Interviewer: What chemical problem does this site pose to an antibody?

Designer: The target is an HTH hxlR-type domain-containing protein from Gammaproteobacteria, and its site is mixed. Oily residues such as Leu34, Ile91, Pro92 and Leu95 sit among charged ones such as Lys37, Lys88, Glu96 and Lys99. A binder has to cover the oily surface without stranding those charges.

Interviewer: Here are the sequences. Residues are counted straight along each chain, not by an antibody numbering scheme.
Target: MINVFEYRSDCPLAKTLEAIGDRWSLIIIRDLALGAKTYSELENNPEKITTNILANRLKKLTTFSIVEKTLYQERPKRYTYGLTHKGKCLIPVLLELVKWGEEHIDNECLYPAEENQSAQG
Starting antibody, heavy-chain then light-chain: VH: EVQLVESGGGLVQPGGSLRLSCAASGFDLEDYFIHWVRQAPGQGLEWVAYIYQLASYTSYADSVKGRFTISADTSKNTAYLQMNSLRAEDTAVYYCARNYDEDGGSILRGEFDYWGQGTLVTVSS VL: DIQMTQSPSSLSASVGDRVTITCRASQSISNFLAWYQQKPGKAPKLLIYSASTLQSGVPSRFSGSRSGTDFTLTISSLQPEDFATYYCQQAYILSLPLTFGQGTKVEIK

In silico complex, binder last:
Amino acid sequence: MINVFEYRSDCPLAKTLEAIGDRWSLIIIRDLALGAKTYSELENNPEKITTNILANRLKKLTTFSIVEKTLYQERPKRYTYGLTHKGKCLIPVLLELVKWGEEHIDNECLYPAEENQSAQG
Amino acid sequence: EVQLVESGGGLVQPGGSLRLSCAASGFDLEDYFIHWVRQAPGQGLEWVAYIYQLASYTSYADSVKGRFTISADTSKNTAYLQMNSLRAEDTAVYYCARNYDEDGGSILRGEFDYWGQGTLVTVSS
Amino acid sequence: DIQMTQSPSSLSASVGDRVTITCRASQSISNFLAWYQQKPGKAPKLLIYSASTLQSGVPSRFSGSRSGTDFTLTISSLQPEDFATYYCQQAYILSLPLTFGQGTKVEIK
Repeated sequence: MINVFEYRSDCPLAKTLEAIGDRWSLIIIRDLALGAKTYSELENNPEKITTNILANRLKKLTTFSIVEKTLYQERPKRYTYGLTHKGKCLIPVLLELVKWGEEHIDNECLYPAEENQSAQG
Repeated sequence: EVQLVESGGGLVQPGGSLRLSCAASGFDLEDYFIHWVRQAPGQGLEWVAYIYQLASYTSYADSVKGRFTISADTSKNTAYLQMNSLRAEDTAVYYCARNYDEDGGSILRGEFDYWGQGTLVTVSS
Repeated sequence: DIQMTQSPSSLSASVGDRVTITCRASQSISNFLAWYQQKPGKAPKLLIYSASTLQSGVPSRFSGSRSGTDFTLTISSLQPEDFATYYCQQAYILSLPLTFGQGTKVEIK
């Protein structure tokens, strides 16, 4: 019993923006393209996403089949999040946004956050 | 077993062309960034280009833009580097490599876990 | 472009020595740093990814560490098969080009 999502129009751009047209969805996709991650790992990013926003965006991205949740431990239940095949097809969109941003805003892409300044490997 | 095998190197005159092949086995090439990295004799390593075939997306180093074209044929699980307008400074061993992937999701990491054996390209009159 | 400055360019060492090679990035690259070993006539071999994580099948005498933009490869007790050239690499695909250090040749003495 999953509700059918209603799109605002038939334009493919508008439909796409229902899934990823916010400040956080492509950031989450960027981080998941670095490997499967737990919720806590995703929460700990340089843009400082709040837990309520993260939970909401992960639910939306899962509903659009861009992200999947995988059980890796049963007791207690523990999950990782990863990109689906459909989600991986968005990687070129990230690459083009970085190119545009480098040309028109800043010429340097920030690396994912440093949670701490540890020198230890 | 993951394996990459380059072929197509050889001797060519300046201004000439060559096409290199990178045959992949043990994995689906379209799921990875496939890179070309070259090494001039006695020198270090230089990244040349990549292809992400899942989305038909390519990128090139400035030194080769406009002269080299990377492509792939998923039915043959093979990537190609078409090299045109070759110059003496293009002389190198050319390696293909794939990005590191642990648990099927690390595609934006550019560590290279598997490399081919390399194929030598010599550009000389 | 992110420059990777590797030092020393060469060193001589004896079997059993502790060997340390350093690599400095021109800006922060987080943990997107790889170390490779290359023997003459062979392709590079991945030793360490994510700055400090040992690749499967690599002997435990190899280790990597990070302090800010400074990265270190350590061989705790050099073995005869470790005489090779070592490269560091900046490894974030969203920050092109991917760049390598100039290499460190480790020679027998």

Designer: One caution: the structures and the binding effects here are all computational predictions, with no experimental measurement behind them.

Interviewer: The first design carries three mutations: heavy-chain Tyr52Arg and Leu54Arg, and light-chain Tyr92Gly. Claim: it is a better binder than the working design. Agree or disagree?

Designer: In the starting antibody, heavy-chain Tyr52 hydrogen-bonds to the backbone of the target's Lys88 and rests against Ile91 and Pro92. Heavy-chain Leu54 covers His85, Lys88 and Cys89, and light-chain Tyr92 covers Leu34. Disagree; it is predicted to bind worse. The model settles on no reliable placement, so there are no new contacts to describe. Two added positive charges near Lys88 probably hurt, but the loss can't be divided among the three mutations. The starting antibody remains the working design.

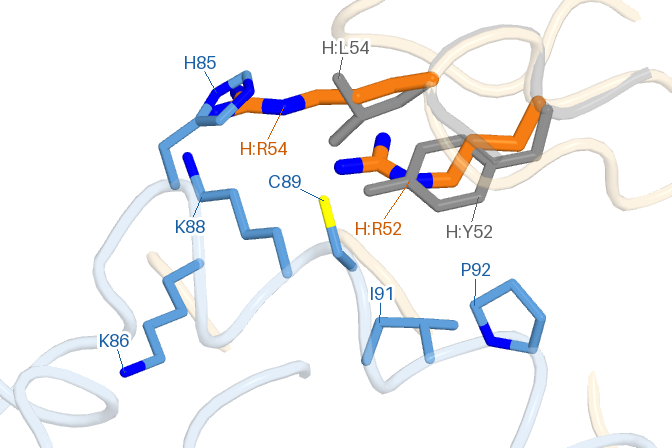
Heavy-chain Leu54Arg and Tyr52Arg laid onto the earlier design's pose, with old side chains gray, new ones orange, and target residues including His85, Lys88 and Ile91 blue. Here and below, any dashes link polar atoms that lie close in one sampled model; the discussion ignores those that don't recur across predictions.

Interviewer: Next, light-chain Ser28Phe. Real talk, is it bad news for binding?

Designer: Ser28 makes no lasting contact with the target. It's neutral news: predicted binding stays about the same. Phe28 does reach the target's Glu114, but an aromatic ring probably gains little from a charged partner. The working design is unchanged.

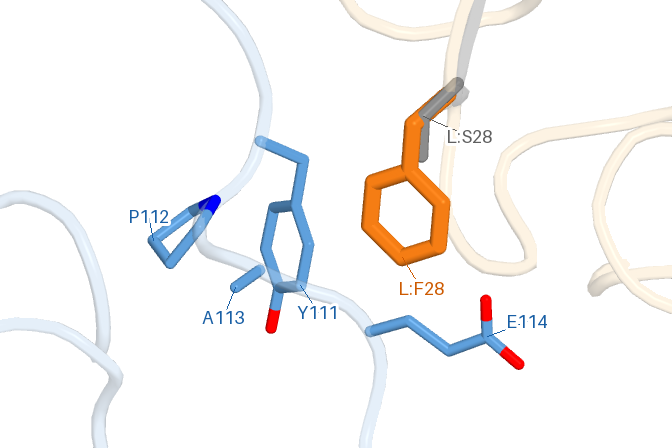
Light-chain Ser28Phe near the target's Tyr111, Pro112, Ala113 and Glu114.

Interviewer: Sort heavy-chain Tyr100Leu into one of three bins: stronger binder, weaker binder, or no change.

Designer: Tyr100 is in the third heavy-chain loop, CDR-H3, yet has no steady contact with the target. No change, according to the prediction. Leu100 has none either, which fits the flat result. The mutation isn't carried forward.

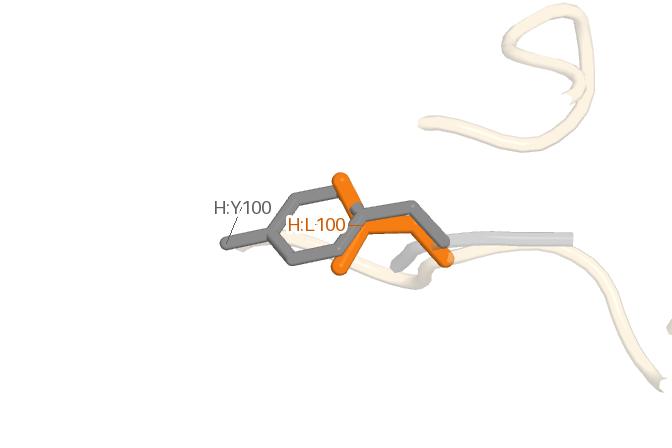
Heavy-chain Tyr100Leu, with no target residue close enough to be drawn.

Interviewer: True or false: heavy-chain Ile107Leu binds the target less tightly than the working design does.

Designer: Ile107 pairs backbone to backbone with the target's Ala33, while its side chain lies on Lys88 and Ile91. False; predicted binding is roughly equal. Leu107 keeps all of those contacts, as one might expect from a side chain of the same size and oiliness. Nearby, heavy-chain Gly104 loses its backbone hydrogen bond to Lys88. The starting antibody still stands.

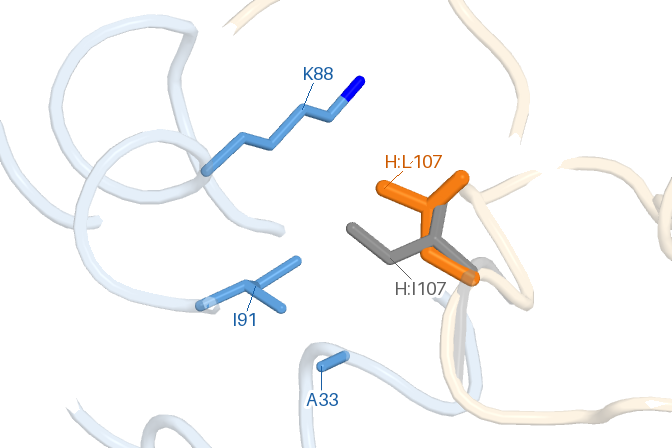
Heavy-chain Ile107Leu beside the target's Ala33, Lys88 and Ile91.

Interviewer: Now a pair: heavy-chain Gly105Asn with light-chain Ser30Gly. Does the design lose or gain affinity relative to the working design?

Designer: Gly105 pairs backbone to backbone with the target's Gly35; light-chain Ser30 has no steady contact. It gains affinity, by prediction, and becomes the working design. Asn105 keeps the backbone pairing, and Gly30 just grazes Tyr111. Other changes lie nearby: heavy-chain Asp103 forms a salt bridge with Lys37, heavy-chain Leu108 reaches Leu34, and light-chain Gln27 meets Leu110. Two contacts go, heavy-chain Leu54 with Lys88 and light-chain Leu94 with Leu95. The new charge pairing may help, but neither mutation can claim the credit alone.

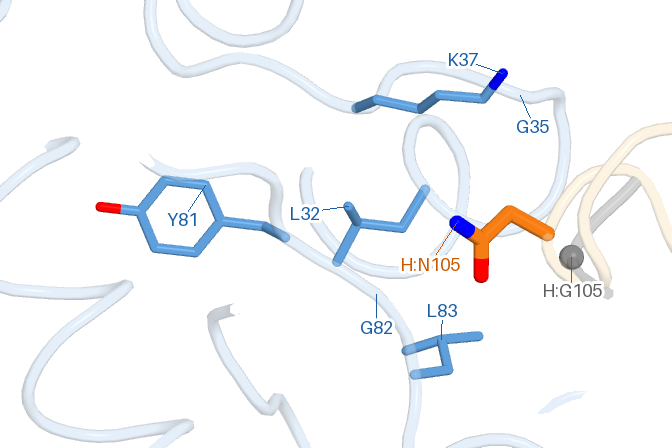
Heavy-chain Gly105Asn near the target's Leu32, Gly35 and Lys37.

Interviewer: On that new background, is binding lost with heavy-chain Tyr52Trp?

Designer: Tyr52 now leans on the target's Ile91 alone. No, it's preserved; the predicted effect is close to nil. Trp52 spreads over Ile91, Pro92 and Leu95, and light-chain Leu94 picks up the target's Leu94, but heavy-chain Leu54 lets go of His85. Gains and losses may offset each other. Tyr52 stays in the working design.

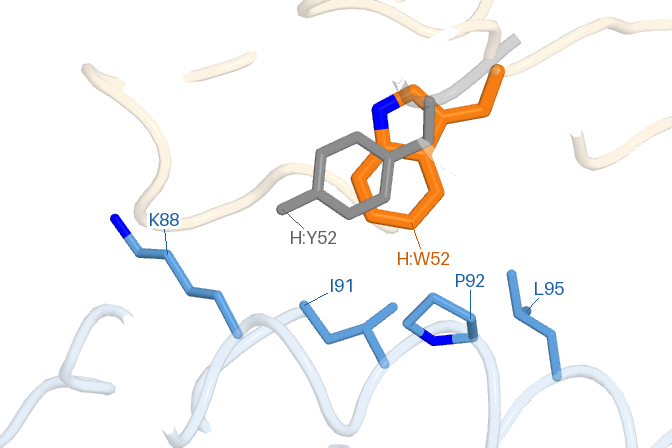
Heavy-chain Tyr52Trp near the target's Lys88, Ile91, Pro92 and Leu95.

Interviewer: Heavy-chain Ile107Leu returns, this time with light-chain Ile93Leu. Claim: this pair is a better binder than the working design. Agree or disagree?

Designer: Ile107 has its backbone pairing with Ala33 and touches Ile91; light-chain Ile93 has no steady contact. Agree, it is predicted to bind better, and both mutations are carried forward. Leu107 keeps the pairing and Ile91 and adds Lys88, while Leu93 still touches nothing. Heavy-chain Arg109 now reaches Leu34, though heavy-chain Tyr57 gives up its hydrogen bond to Lys99. Ile107Leu alone was neutral in the starting antibody, so the gain may come from the pairing or from the changed background. The contacts don't settle which.

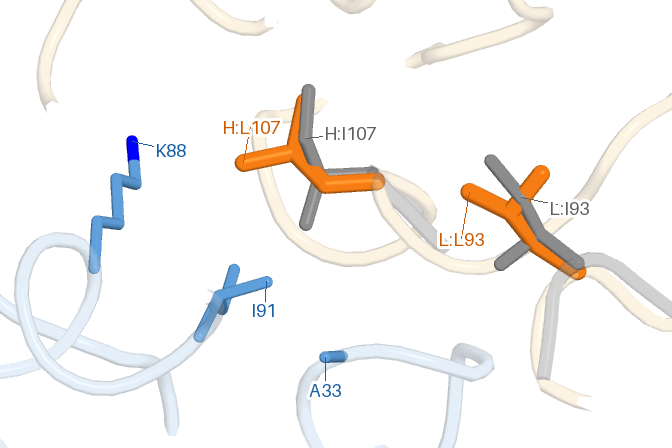
Heavy-chain Ile107Leu and light-chain Ile93Leu, with the target's Ala33, Lys88 and Ile91.

Interviewer: Heavy-chain Leu108Glu: real talk, is that bad news for binding?

Designer: Leu108 nestles among the target's Ala33, Leu34 and Ile91, and its backbone pairs with Ala33. Yes, predicted binding suffers, and by a large margin. No trustworthy pose comes out for Glu108. The likely reason is a negative charge forced into an oily pocket. Leu108 stays.

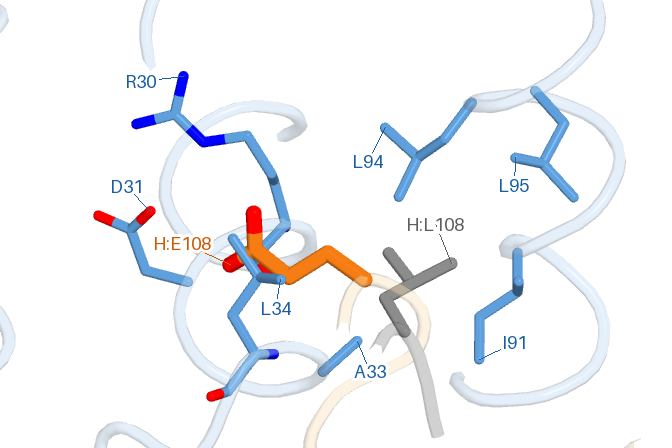
Heavy-chain Leu108Glu laid onto the earlier design's pose, near the target's Ala33, Leu34, Ile91 and Leu95.

Interviewer: Sort heavy-chain Tyr52His plus Tyr57Phe: stronger binder, weaker binder, or no change?

Designer: Tyr52 rests on the target's Pro92. Tyr57 covers Pro92, Leu95 and Glu96, and also hydrogen-bonds to Glu96. Weaker binder, and the predicted drop is large. The model can't place the new side chains reliably. Phe57 lacks the hydroxyl that Tyr offers a charged neighbor, which may matter, but His52 could share the blame. Both tyrosines remain.

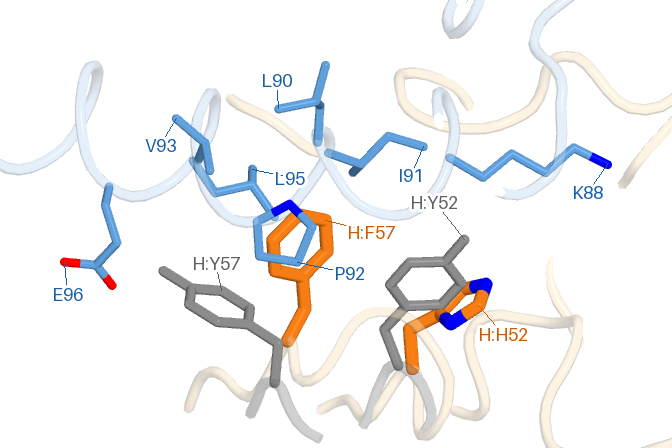
Heavy-chain Tyr57Phe and Tyr52His laid onto the earlier design's pose, near the target's Lys88, Pro92, Leu95 and Glu96.

Interviewer: True or false: heavy-chain Asn99Gln binds the target less tightly than the working design does.

Designer: Asn99 has no steady contact with the target. False; it is predicted to bind more tightly, and Gln99 joins the working design. Gln99 touches nothing either, so any benefit must be indirect. Heavy-chain Glu102 takes over the salt bridge to Lys37 from Asp103, and heavy-chain Asn105 hydrogen-bonds to the backbone of Leu32 and lies on Gly35. Heavy-chain Phe33 loses Ile91. Why a change at position 99 would cause this isn't clear from the contacts.

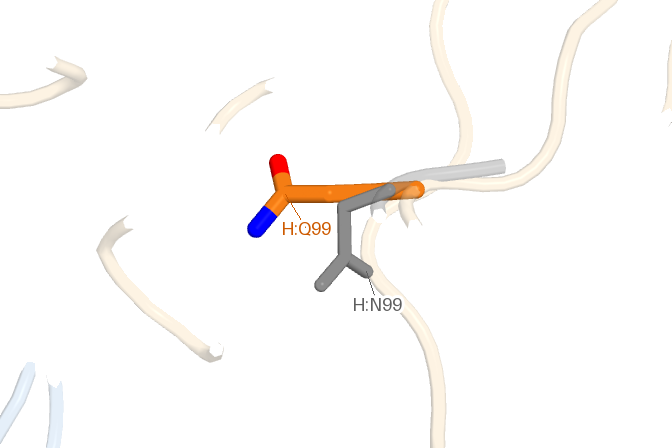
Heavy-chain Asn99Gln, with no target residue close enough to be drawn.

Interviewer: Would heavy-chain Glu102Tyr with Asp103Tyr lose or gain affinity relative to the working design?

Designer: Glu102 holds that salt bridge with the target's Lys37, and Asp103 brushes Lys88. It loses affinity, heavily, in the prediction. There is no dependable pose for either Tyr. Removing two negative charges close to lysines is the probable cause, though the two positions aren't tested apart. Both acids stay.

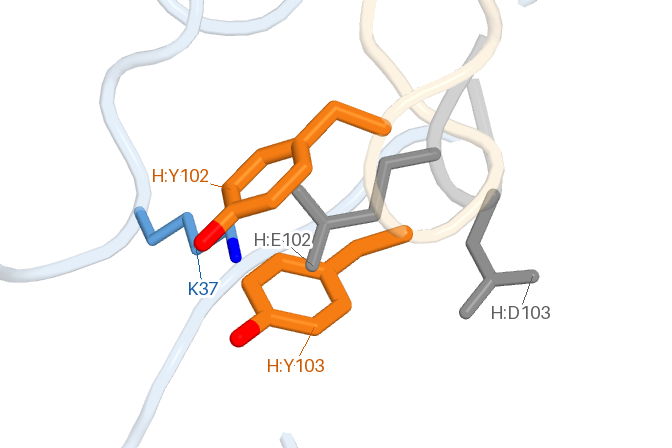
Heavy-chain Asp103Tyr and Glu102Tyr laid onto the earlier design's pose, near the target's Lys37.

Interviewer: Is binding lost with heavy-chain Leu107Phe plus light-chain Ser28Asp?

Designer: Leu107 pairs with Ala33 through its backbone and covers Lys88 and Ile91. Light-chain Ser28 now has a role: its side chain hydrogen-bonds to the backbone of Pro112, and it touches Ala113. Yes, predicted binding declines sharply. The new residues have no reliable placement. Phe may be too bulky at 107, and Asp28 may sit badly near Glu114, but the pair can't be untangled. The working design keeps Leu107 and Ser28.

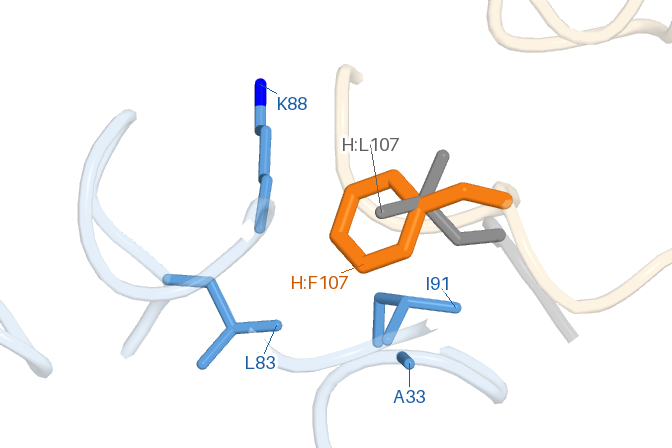
Heavy-chain Leu107Phe near the target's Ala33, Leu83, Lys88 and Ile91.

Interviewer: Claim: heavy-chain Tyr57Leu with light-chain Gly30Ile is a better binder than the working design. Agree or disagree?

Designer: Tyr57 covers Pro92, Leu95 and Glu96 and hydrogen-bonds to Glu96 and Lys99; light-chain Gly30 grazes Tyr111 and Glu114. Disagree; it is predicted to bind far worse. Leu57 keeps Pro92 and Leu95 but loses both hydrogen bonds, and Ile30 lies against Glu114. Heavy-chain Asn105 also drops its hydrogen bonds to the backbones of Leu32 and Ala36. Lost polar contact at 57 is a plausible cause, with Ile30 not excluded. Neither mutation is kept.

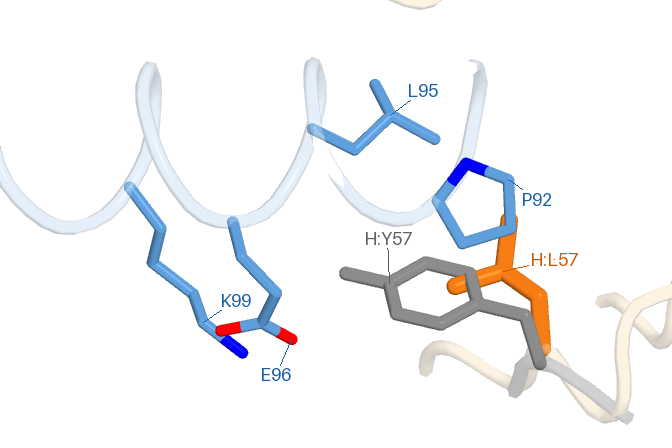
Heavy-chain Tyr57Leu near the target's Pro92, Leu95, Glu96 and Lys99.

Interviewer: Light-chain Tyr92Asn, on its own. Real talk, bad news for binding?

Designer: Tyr92 spans the target's Leu34, Leu110 and Tyr111. Yes, predicted binding suffers. Asn92 merely skims Leu34, and light-chain Phe32 loses Tyr111 too. A small polar side chain probably can't replace a broad aromatic one here. With no other mutation involved, the loss belongs to this position. Tyr92 stays.

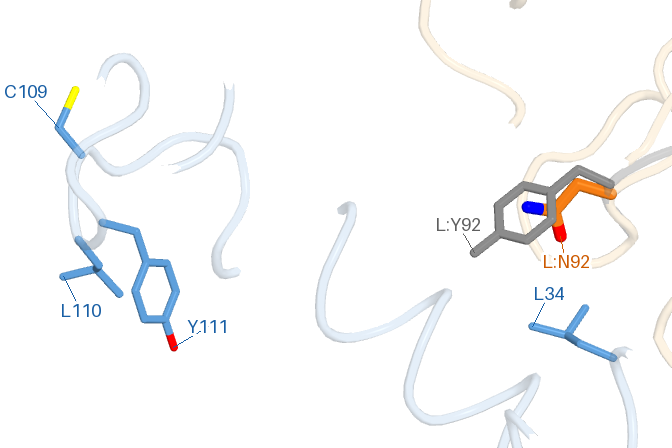
Light-chain Tyr92Asn near the target's Leu34, Cys109, Leu110 and Tyr111.

Interviewer: Three heavy-chain mutations together: Tyr52Trp, Leu54Phe and Ser106Thr. Stronger binder, weaker binder, or no change?

Designer: Tyr52 only skims Lys88 and Pro92, Leu54 covers His85 and Cys89, and Ser106 brushes Ala33. Stronger binder, by prediction, so all three enter the working design. Trp52 now covers Lys88, Ile91 and Pro92; Phe54 holds His85 and Cys89 and adds Lys88; Thr106 lightly touches Ala33 and Gly35. Larger aromatic surface is the likely reason. Tyr52Trp alone was neutral on an earlier background, so the credit belongs to the group.

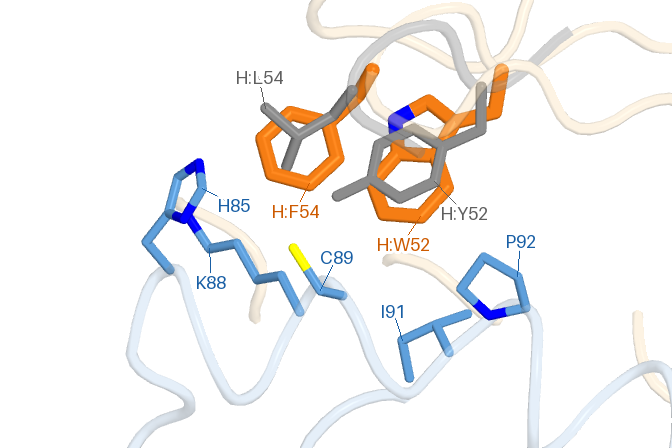
Heavy-chain Leu54Phe and Tyr52Trp near the target's His85, Lys88, Cys89, Ile91 and Pro92.

Interviewer: True or false: heavy-chain Tyr57Pro with light-chain Gln27Leu binds the target less tightly than the working design does.

Designer: Tyr57 has its contacts with Pro92, Leu95 and Glu96 and its hydrogen bonds to Glu96 and Lys99; light-chain Gln27 touches Leu110. True, it is predicted to bind much less tightly. Pro57 keeps only Pro92 and Leu95, while Leu27 still meets Leu110. Heavy-chain Thr58 gains a backbone hydrogen bond to Lys99, evidently not enough to compensate. Losing Tyr57's polar contacts is again the likely reason, though the mutations come as a pair. The working design stands.

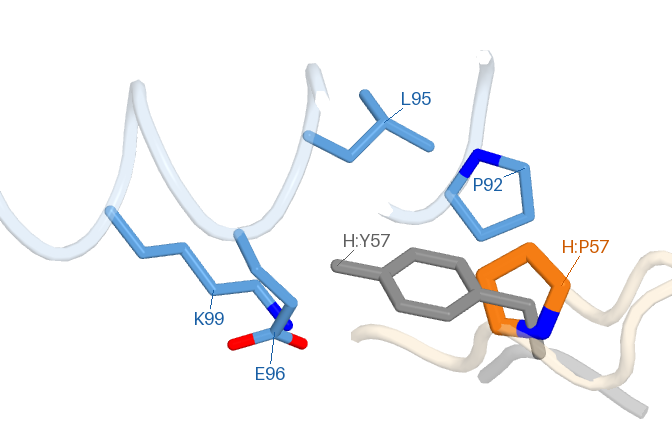
Heavy-chain Tyr57Pro near the target's Pro92, Leu95, Glu96 and Lys99.

Interviewer: So which design finishes best?

Designer: The one with heavy-chain Tyr52Trp, Leu54Phe, Asn99Gln, Gly105Asn, Ser106Thr and Ile107Leu, and light-chain Ser30Gly and Ile93Leu. It is predicted to bind far better than the starting antibody.
Best design, heavy-chain then light-chain: VH: EVQLVESGGGLVQPGGSLRLSCAASGFDLEDYFIHWVRQAPGQGLEWVAYIWQFASYTSYADSVKGRFTISADTSKNTAYLQMNSLRAEDTAVYYCARQYDEDGNTLLRGEFDYWGQGTLVTVSS VL: DIQMTQSPSSLSASVGDRVTITCRASQSIGNFLAWYQQKPGKAPKLLIYSASTLQSGVPSRFSGSRSGTDFTLTISSLQPEDFATYYCQQAYLLSLPLTFGQGTKVEIK

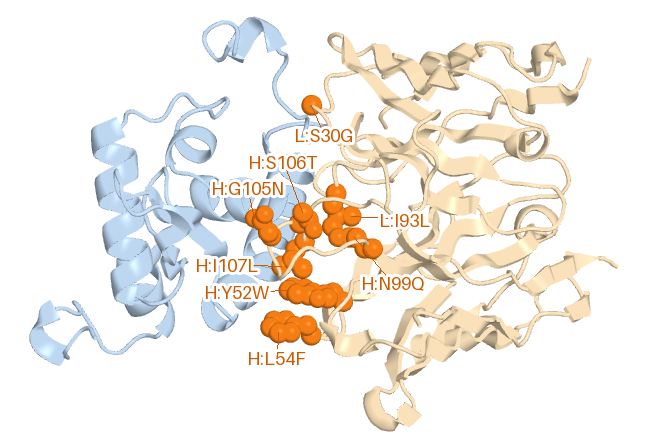
The whole final complex, target pale blue and binder pale orange, with the side chains that differ from the start as orange spheres.

Interviewer: What does this target want from a binder?

Designer: The predictions favor an oily center with polar contacts around it. Heavy-chain 108 wants an oily side chain such as Leu, in among Ala33, Leu34 and Ile91; an acid there is the clearest thing to avoid. Light-chain 92 wants the broad Tyr, since Asn alone weakens the design. Heavy-chain 57 favors Tyr, which pairs oily contact with hydrogen bonds to Glu96 and Lys99. Phe, Leu and Pro all coincide with large losses, though each arrives with a second mutation.

Other lessons are softer. Heavy-chain 52 and 54 suit large aromatics, Trp and Phe, as a group, while Arg at both appears in a losing design. Heavy-chain 102 seems to want an acid facing Lys37. Heavy-chain 105 does well as Asn, and 107 accepts Ile or Leu, with Phe doubtful. Light-chain 28 is comfortable as Ser, and Asp there is suspect. Above all, the predictions favor matching charges to their opposites and keeping them out of the oily center.